Tuning an antibody Fv against a leucine-rich repeat protein

A tyrosine juts from a helix near the C-terminal end of the target, a leucine-rich repeat-containing protein from Paenibacillaceae. A tryptophan sits next to it, with acidic residues and a lysine along the same helix and further basic residues on nearby strands and loops. The binder was an antibody Fv. Every structure and outcome described here was computed, and none was checked by experiment.

Target sequence: MLGQLVNLRTLELEEVSLSNLEFLRNCPNLQRVKLKDSSIQDASALAMLESLHSLELSGCPNLGKLEELGKSASLRKITASFAQFALLKDRFDRKIDFSTITGSMTDEEDEIWYAYLKS

Starting binder: VH: EVQLEESGPELVKPGASVKISCKASGYTFTIYDMNWLRQKPGQGLEWIGWVDDGGPNYNEKFKDKATLTADTSSSIVYMHLSSLTSDDNAVYFCTRDRVLSSMHYWGEGTLLTVSS VL: DILMTQTPLSLPVSLGDQASISCRSSQSLVDEFDDNYLEWYLQKPGQSPTLLIYKASNRASGVPDRFSGSGSGTDFTLKISRVEAEDLGVYYCFQSYSETLTFGAGTKLEVK

Backbone model:
């Protein structure tokens, strides 16, 4: 059982409501995580995944402690809403690929986003 | 509101040159790239190139036909087409690039007719 | 240049039918993050093209959910679950993977 979780490289959660993601400690080799239509009070465990390089958030406006992702040394790409992009864009010591925004943006938001991408 | 206003239709003789324009409004001009495409009568779309404040990038097929420039002070992009023949008959579109070349905003098109 | 091959070139339908359009690229369009740099555009008669789908499967803002994109690598499909009169026109696939951007030849969706 635990050996199969250690081998897991991609995790997709849809329509879940969780207090935290501490169970991810059993999945140290996760490279990709996708959250869809989900609510999580404390998402900070994502930052502790040493192999995580891609995170996709769709329909997840209520992810608590998402700013802790700035502690991740492995993340390279984040797909998120503009609000989540704005929260995260300056929290990393490197440039993150935010080239896909979920949901809509105002024209002013689009300019902020596009300027980040071209910087 | 983002708007791309192309110059009006052109009727020219073979061998001439033409300069068509695309005036951008409703956004900060220098942030985004501007693409040019063409569509010959009854045919599909071809990408000509794009331009930003750092200069143009061309489809190699059009390097000797088209010259793309931008006037950032007026928010206008120009396409100069040289040595025109009937093979250049087409509608020419400008489009604002959205990162990774997604083209959300399009001009209405400029019809170019080359006839003797 | 990456060649984009669309099939069929003409697709006659009755309104309310399901429609399926195929696009094949001569090179893979997928990056290391599993993003596919494949877009779908619709050009209605007498109009400029409009973006429907980006990164193979993401609907652009305002696009009805009867449109869906799928596929990865070199093989891509656009599906319309129930064709409406406003969906008629020419559909183009488009790749932005390479420096030279290229379109498919188009698929004309028209009433039988």

Residues are numbered sequentially along each chain. Binder residues are marked heavy or light, and all others belong to the target. In the starting model, the heavy chain covered the helix around that tyrosine, Y114, while light CDR-L1 faced the basic residues R32, R76 and K77. Each trial was built on the running best and compared with it.

Trial 1. Once heavy Y27H/I31V/D33Y/Y105D was made, the binder was predicted to grip the target far more loosely than the running best, which was still the starting design. Heavy I31 had packed against E111 and Y114, and heavy D33 had formed a salt bridge with K118. Heavy Y27 and heavy Y105 had only grazed E111 and D107, respectively. The variant could not be placed reliably on the target, so its contacts were unknown. It may have suffered from trimming a packing residue, removing a charge partner or putting an acid near D107, but these could not be separated. The set was dropped.

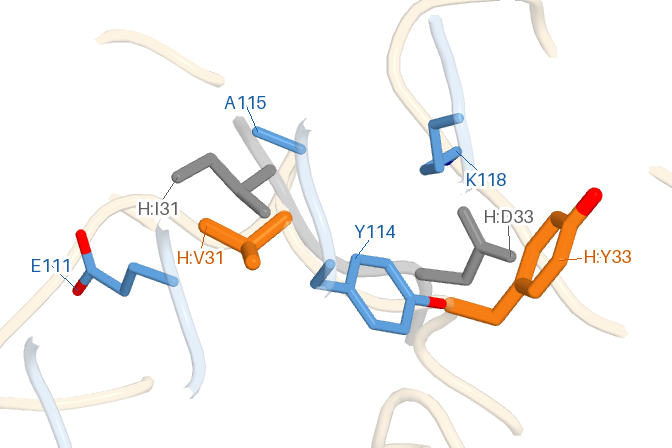
Heavy I31V/D33Y laid onto the earlier pose near E111, Y114, A115 and K118, with old side chains gray, new ones orange and target residues blue. Dashes in these pictures mark polar contacts in a single prediction; the text goes by what most predictions agree on, which may be fewer bonds.

Trial 2. The bottom line on heavy D97L/R98L with light D34Q/K55S was much poorer predicted binding. Heavy R98 had paired with D110 and lain against W113, while heavy D97 had brushed Y114. Light D34 had formed a salt bridge with R32, and light K55 had hydrogen-bonded to S99 and T100, despite sitting near the like charge of K77. No dependable pose emerged. Stripping polar partners from both sides of the site at once may have been too much, though no single mutation could be blamed. None was kept.

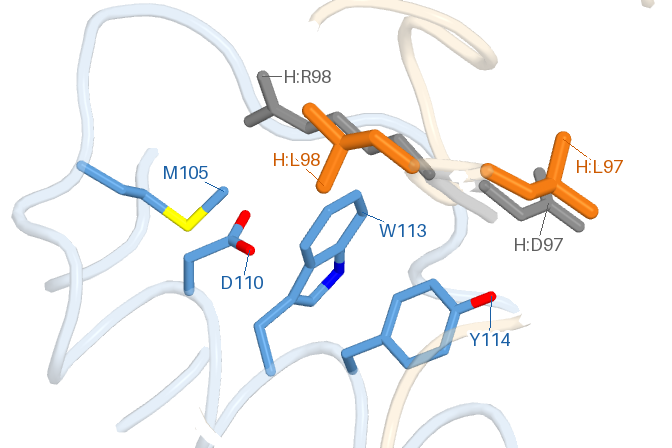
Heavy D97L/R98L laid onto the earlier pose beside M105, D110, W113 and Y114.

Trial 3. The predicted effect of light D35E on binding, judged against the running best, was neutral. Glutamate preserved the salt bridge that this CDR-L1 aspartate had made with K77, and its longer side chain also packed against the lysine. Elsewhere, heavy R98 lost its packing on W113. A lysine is long and flexible, which may explain why either acid could serve as its partner. The starting design remained the running best.

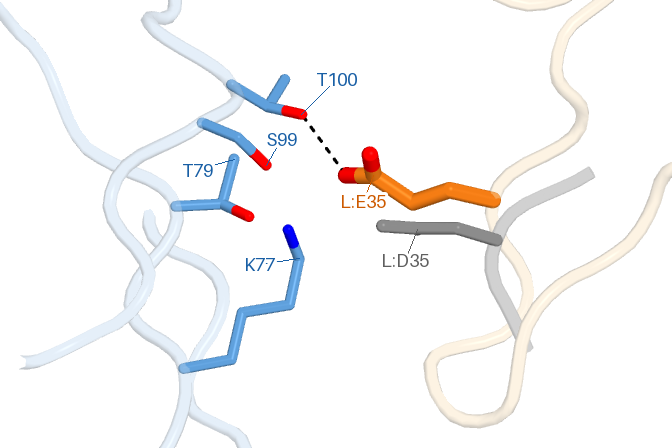
Light D35E beside K77, T79, S99 and T100.

Trial 4. Introduced into the binder, heavy D33E/R98S gave an improved predicted affinity. Both positions actually lost contacts. Heavy E33 gave up the salt bridge to K118 and only skimmed Y114. Heavy S98, in CDR-H3, lay lightly against D110 and Y114, without the arginine's bridge to D110. The gains came at other positions: heavy D97 now packed on and hydrogen-bonded to Y114, and the backbone of heavy I31 bonded to K118. Heavy L100 and light K55 both lost touch with S99. Perhaps removing a bulky arginine let CDR-H3 settle better against the helix, although neither mutation was tested alone. The pair was carried forward.

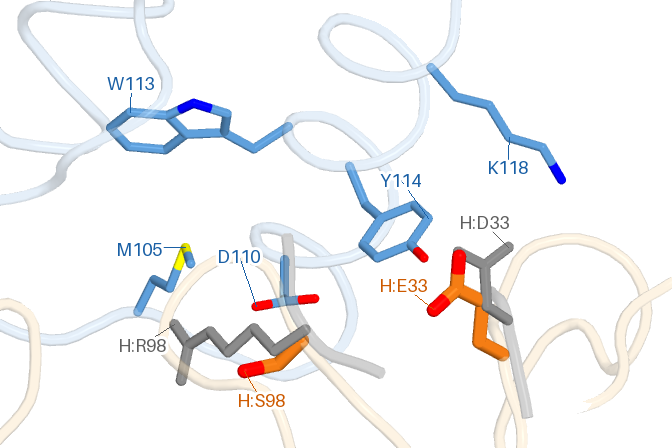
Heavy D33E/R98S with M105, D110, W113, Y114 and K118.

Trial 5. With heavy V99F in place, the modelled grip was far looser than that of the running best. The valine had nestled among M105, D110, W113, Y114 and L117, with its backbone hydrogen-bonded to D110. Phenylalanine packed only on M105 and W113. Heavy L100 also came away from I101, and the hydrogen bonds from heavy Y105 to D107 and from light D35 to T100 disappeared. The ring was probably too large for this mostly hydrophobic hollow and displaced its neighbours. Valine stayed.

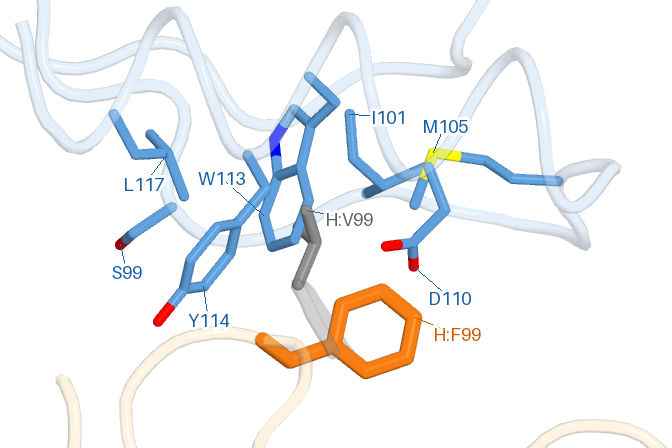
Heavy V99F among S99, I101, M105, D110, W113, Y114 and L117.

Trial 6. For heavy V99Y with light K55Y, the bottom line was much poorer computed binding. Tyrosines replaced both the valine in the hollow and a CDR-L2 lysine that had hydrogen-bonded to T100 while lying near K77. The variant had no trustworthy pose. Given the previous trial, an oversized ring at heavy position 99 was a plausible cause, and the contribution of light K55Y remained unknown. Both were discarded.

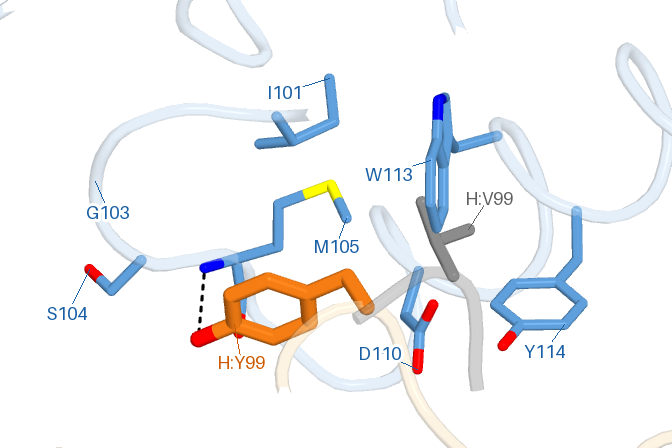
Heavy V99Y with I101, G103, S104, M105, D110, W113 and Y114.

Trial 7. Judged against the running best, the predicted effect of heavy T28I/E33D/D53K/L100F was a large reduction in binding. Heavy I28 kept the backbone hydrogen bond to E111 but exchanged the threonine's side-chain bond for packing. Heavy D33 restored a salt bridge to K118, whereas heavy K53, in CDR-H2, lost the aspartate's bridge to that lysine and made no lasting contact. Heavy F100 reached M105 as well as I101, and heavy V99 also packed on I101. Elsewhere, the backbone bond from heavy I31 to K118 and the bridge from light E32 to R76 were lost. The added packing apparently could not offset the polar losses, and a positive charge near K118 may have hurt too. The set was not adopted.

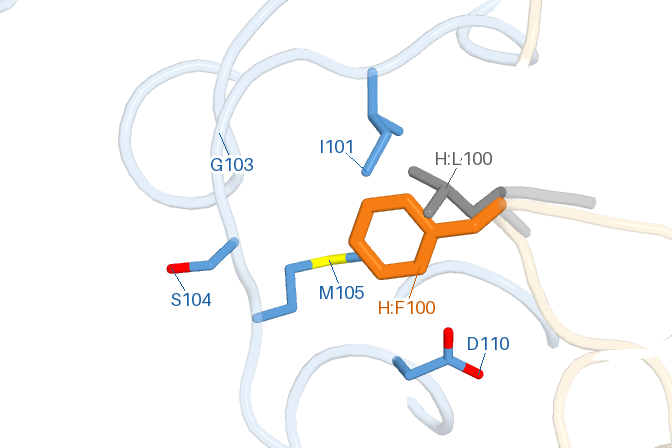
Heavy L100F near I101, G103, S104, M105 and D110.

Trial 8. Heavy Y32H left the binder with a severely compromised predicted affinity. This CDR-H1 tyrosine had hydrogen-bonded to D110 and to the backbone of E111 while packing against E111 and Y114. Histidine kept the packing and bonded to E111, but no longer reached D110. Heavy T28 lost its hydrogen bonds to E111 and heavy I31 its backbone bond to K118, and a new salt bridge from heavy R96 to E111 did not compensate. The tyrosine's length and hydroxyl seemed to hold the whole loop in register with the helix, and it was retained.

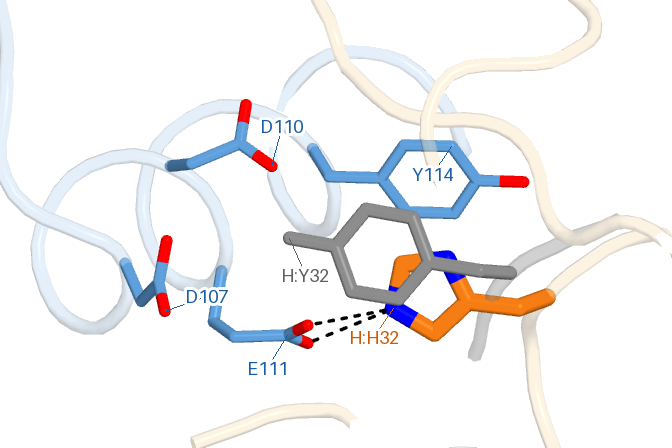
Heavy Y32H beside D107, D110, E111 and Y114.

Trial 9. Once heavy D97P was made, the binder was expected to grip the target more tightly than the running best. The aspartate had both packed on Y114 and hydrogen-bonded to it, and proline kept only the packing. Heavy E33 took over the hydrogen bond to Y114 and gained a salt bridge with K118, while heavy I31 lost its backbone bond to that lysine. Proline packs well against aromatic rings and restricts the backbone, so it may have steadied CDR-H3 while freeing Y114 for heavy E33. The mutation joined the running best.

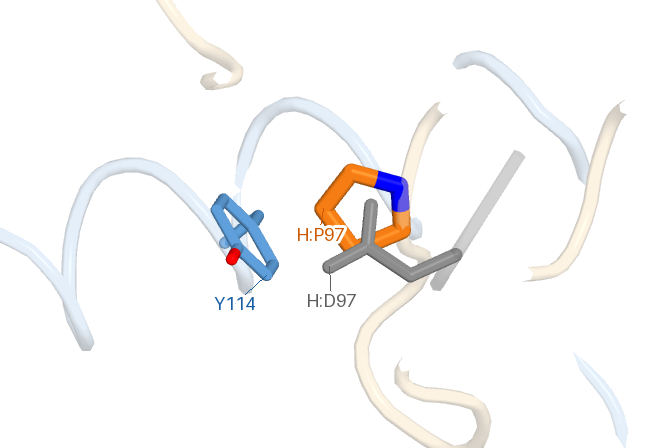
Heavy D97P against Y114.

Trial 10. The verdict on heavy Y27I with light D35L was much poorer predicted binding. Heavy Y27 had made only glancing contact with E111, whereas light D35 had bridged to K77 and hydrogen-bonded to T100. The variant found no convincing pose. Leucine could make neither polar interaction, which made it a reasonable suspect, but losing the tyrosine might also have disturbed the shape of CDR-H1. Neither mutation went forward.

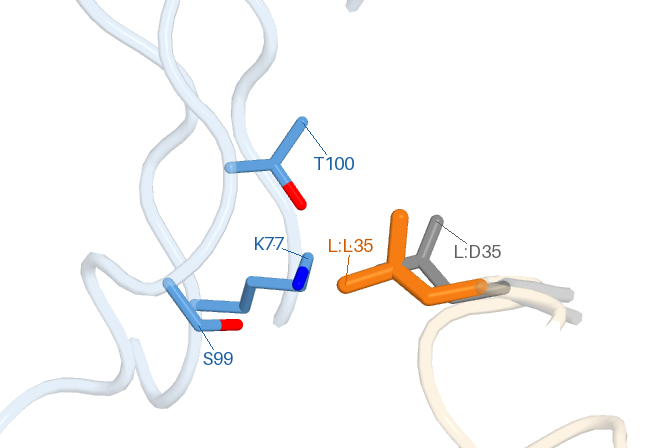
Light D35L laid onto the earlier pose near K77, S99 and T100.

Trial 11. The computed effect of heavy Y105F with light D35N, relative to the running best, was neutral. Without its hydroxyl, heavy F105 lost the hydrogen bond to D107 and merely brushed it. Light N35 traded the salt bridge with K77 and the bond to T100 for hydrogen bonds to K77 and the target's D97. Light E32 lost its bridge to R76, and light K55 lost its bond to T100 but also moved away from the like charge of K77. Together with trial 3, this suggested that light position 35 could manage with a polar side chain, charged or not. The running best was unchanged.

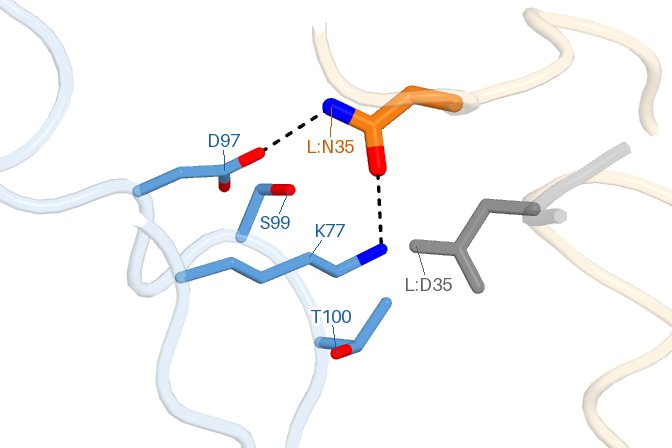
Light D35N with the target's K77, D97, S99 and T100.

Trial 12. Introduced again, now alongside heavy P97, heavy V99F gave a badly compromised predicted affinity. This time the phenylalanine kept the backbone bond to D110 and packed on S104, M105, D110 and W113. It still lost the valine's contacts with Y114 and L117, and heavy L100 again left I101. Those losses recurred in both backgrounds, strengthening the inference that the hollow suited a compact side chain. Valine was kept.

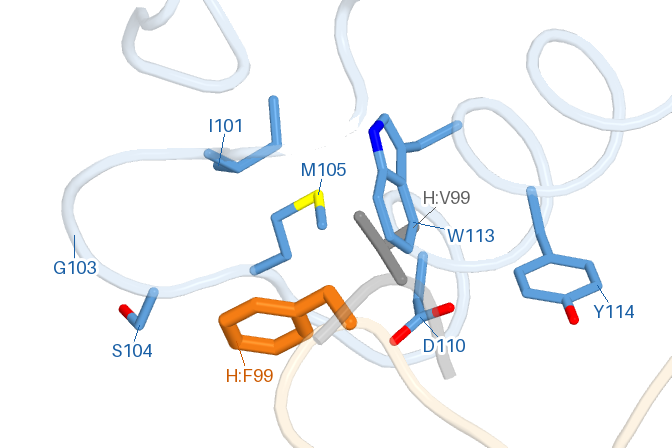
Heavy V99F among I101, G103, S104, M105, D110, W113 and Y114.

Trial 13. The bottom line on heavy Y32L/S98F was much poorer modelled binding. Leucine could not reproduce the tyrosine's hydrogen bonds to D110 and E111, and phenylalanine added bulk where serine had only skirted D110 and Y114. No reliable pose was available to show the new contacts. The result agreed with trial 8 on the value of heavy Y32, though crowding at heavy position 98 could have contributed. The pair was dropped.

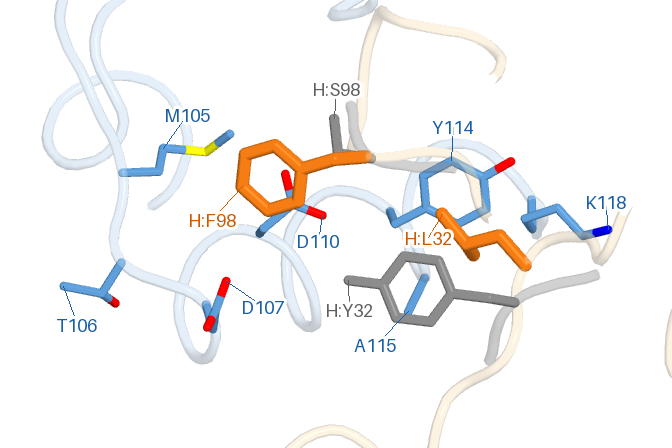
Heavy Y32L/S98F laid onto the earlier pose near M105, T106, D107, D110, Y114, A115 and K118.

Trial 14. With heavy L100Q and light D31N/Y54S/T100I, the binder was predicted to hold the target more tightly than the running best. Heavy Q100 packed on I101, as the leucine had. Light D31 had sat close to the target's D97, acid against acid, and asparagine removed that like-charge pairing while staying in slight contact. The framework mutation light Y54S gave up a faint touch on I101, and light position 100, in CDR-L3, made no steady contact before or after. Relief of repulsion was the most visible explanation, but it was not isolated, and the contacts said little about the other mutations. All four were carried forward.

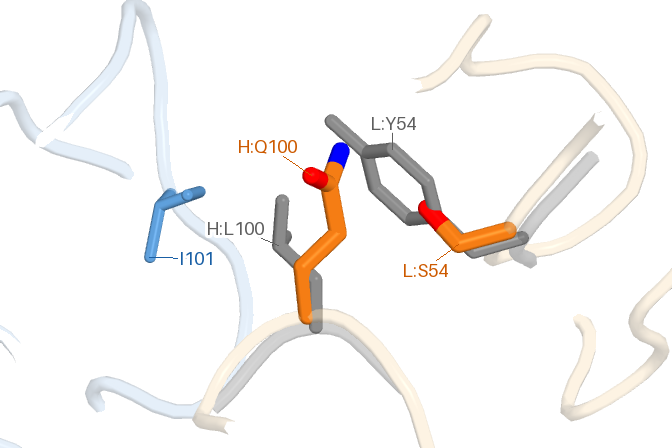
Heavy L100Q and light Y54S near I101.

Trial 15. The predicted effect of light E32Y/K55T, judged against the running best, was neutral. Light Y32 gave up the glutamate's salt bridge with R76, instead packing on and hydrogen-bonding to H53, with its backbone bonded to R32. Light T55 lost the lysine's hydrogen bonds to T100 and the S99 backbone, while light N58 gained one to the backbone of I101. Gains and losses appeared to balance, and the pair was not kept.

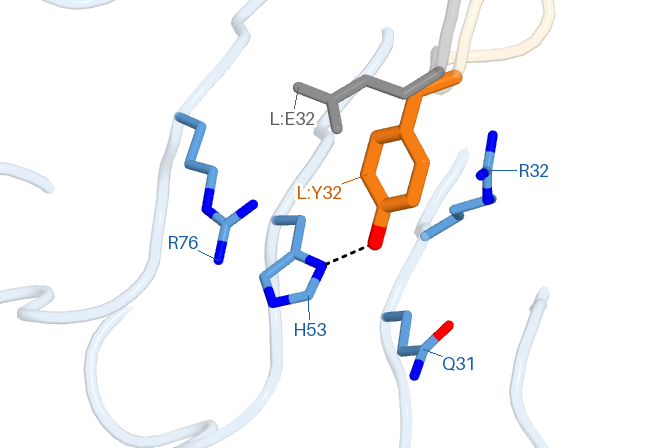
Light E32Y beside Q31, R32, H53 and R76.

The overall best was the design from trial 14, carrying heavy D33E/D97P/R98S/L100Q and light D31N/Y54S/T100I. It was predicted to bind far better than the starting design, with a confidently modelled interface.

Final binder: VH: EVQLEESGPELVKPGASVKISCKASGYTFTIYEMNWLRQKPGQGLEWIGWVDDGGPNYNEKFKDKATLTADTSSSIVYMHLSSLTSDDNAVYFCTRPSVQSSMHYWGEGTLLTVSS VL: DILMTQTPLSLPVSLGDQASISCRSSQSLVNEFDDNYLEWYLQKPGQSPTLLISKASNRASGVPDRFSGSGSGTDFTLKISRVEAEDLGVYYCFQSYSEILTFGAGTKLEVK

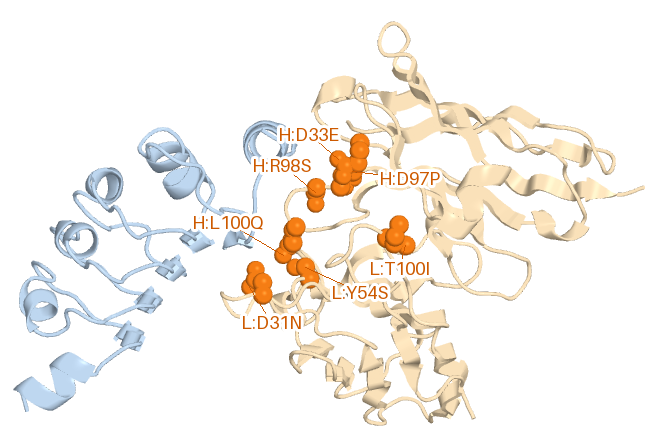
The whole final complex, with the target pale blue, the binder pale orange and side chains that differ from the start shown as orange spheres.

The predictions favored a binder fitted closely to the helix around Y114. They were clearest about tyrosine at heavy 32, reaching D110 and E111, compact valine at heavy 99, in the hollow by W113 and L117, and proline over aspartate at heavy 97, against Y114. Around this core, the best model placed heavy T28 and heavy I31 on E111, heavy R96 on D110, and the acids heavy E33 and heavy D52 on K118. A small serine at heavy 98 was favored as part of a pair.

On the light chain, the best model met R76, R32 and K77 with acids at positions 32, 34 and 35, and packed light F33 on H53, R76 and K77. This side seemed more forgiving: light 35 accepted glutamate or, in a pair, asparagine, and the bridge to R76 could be traded away. A neutral residue at light 31, near the target's D97, was part of a favored set.

The predictions argued most directly against an aromatic ring at heavy 99 and against shortening heavy Y32. Less certainly, because these came in groups, they disfavored a positive charge near K118, a hydrophobic residue at light 35 and the removal of several polar partners at once.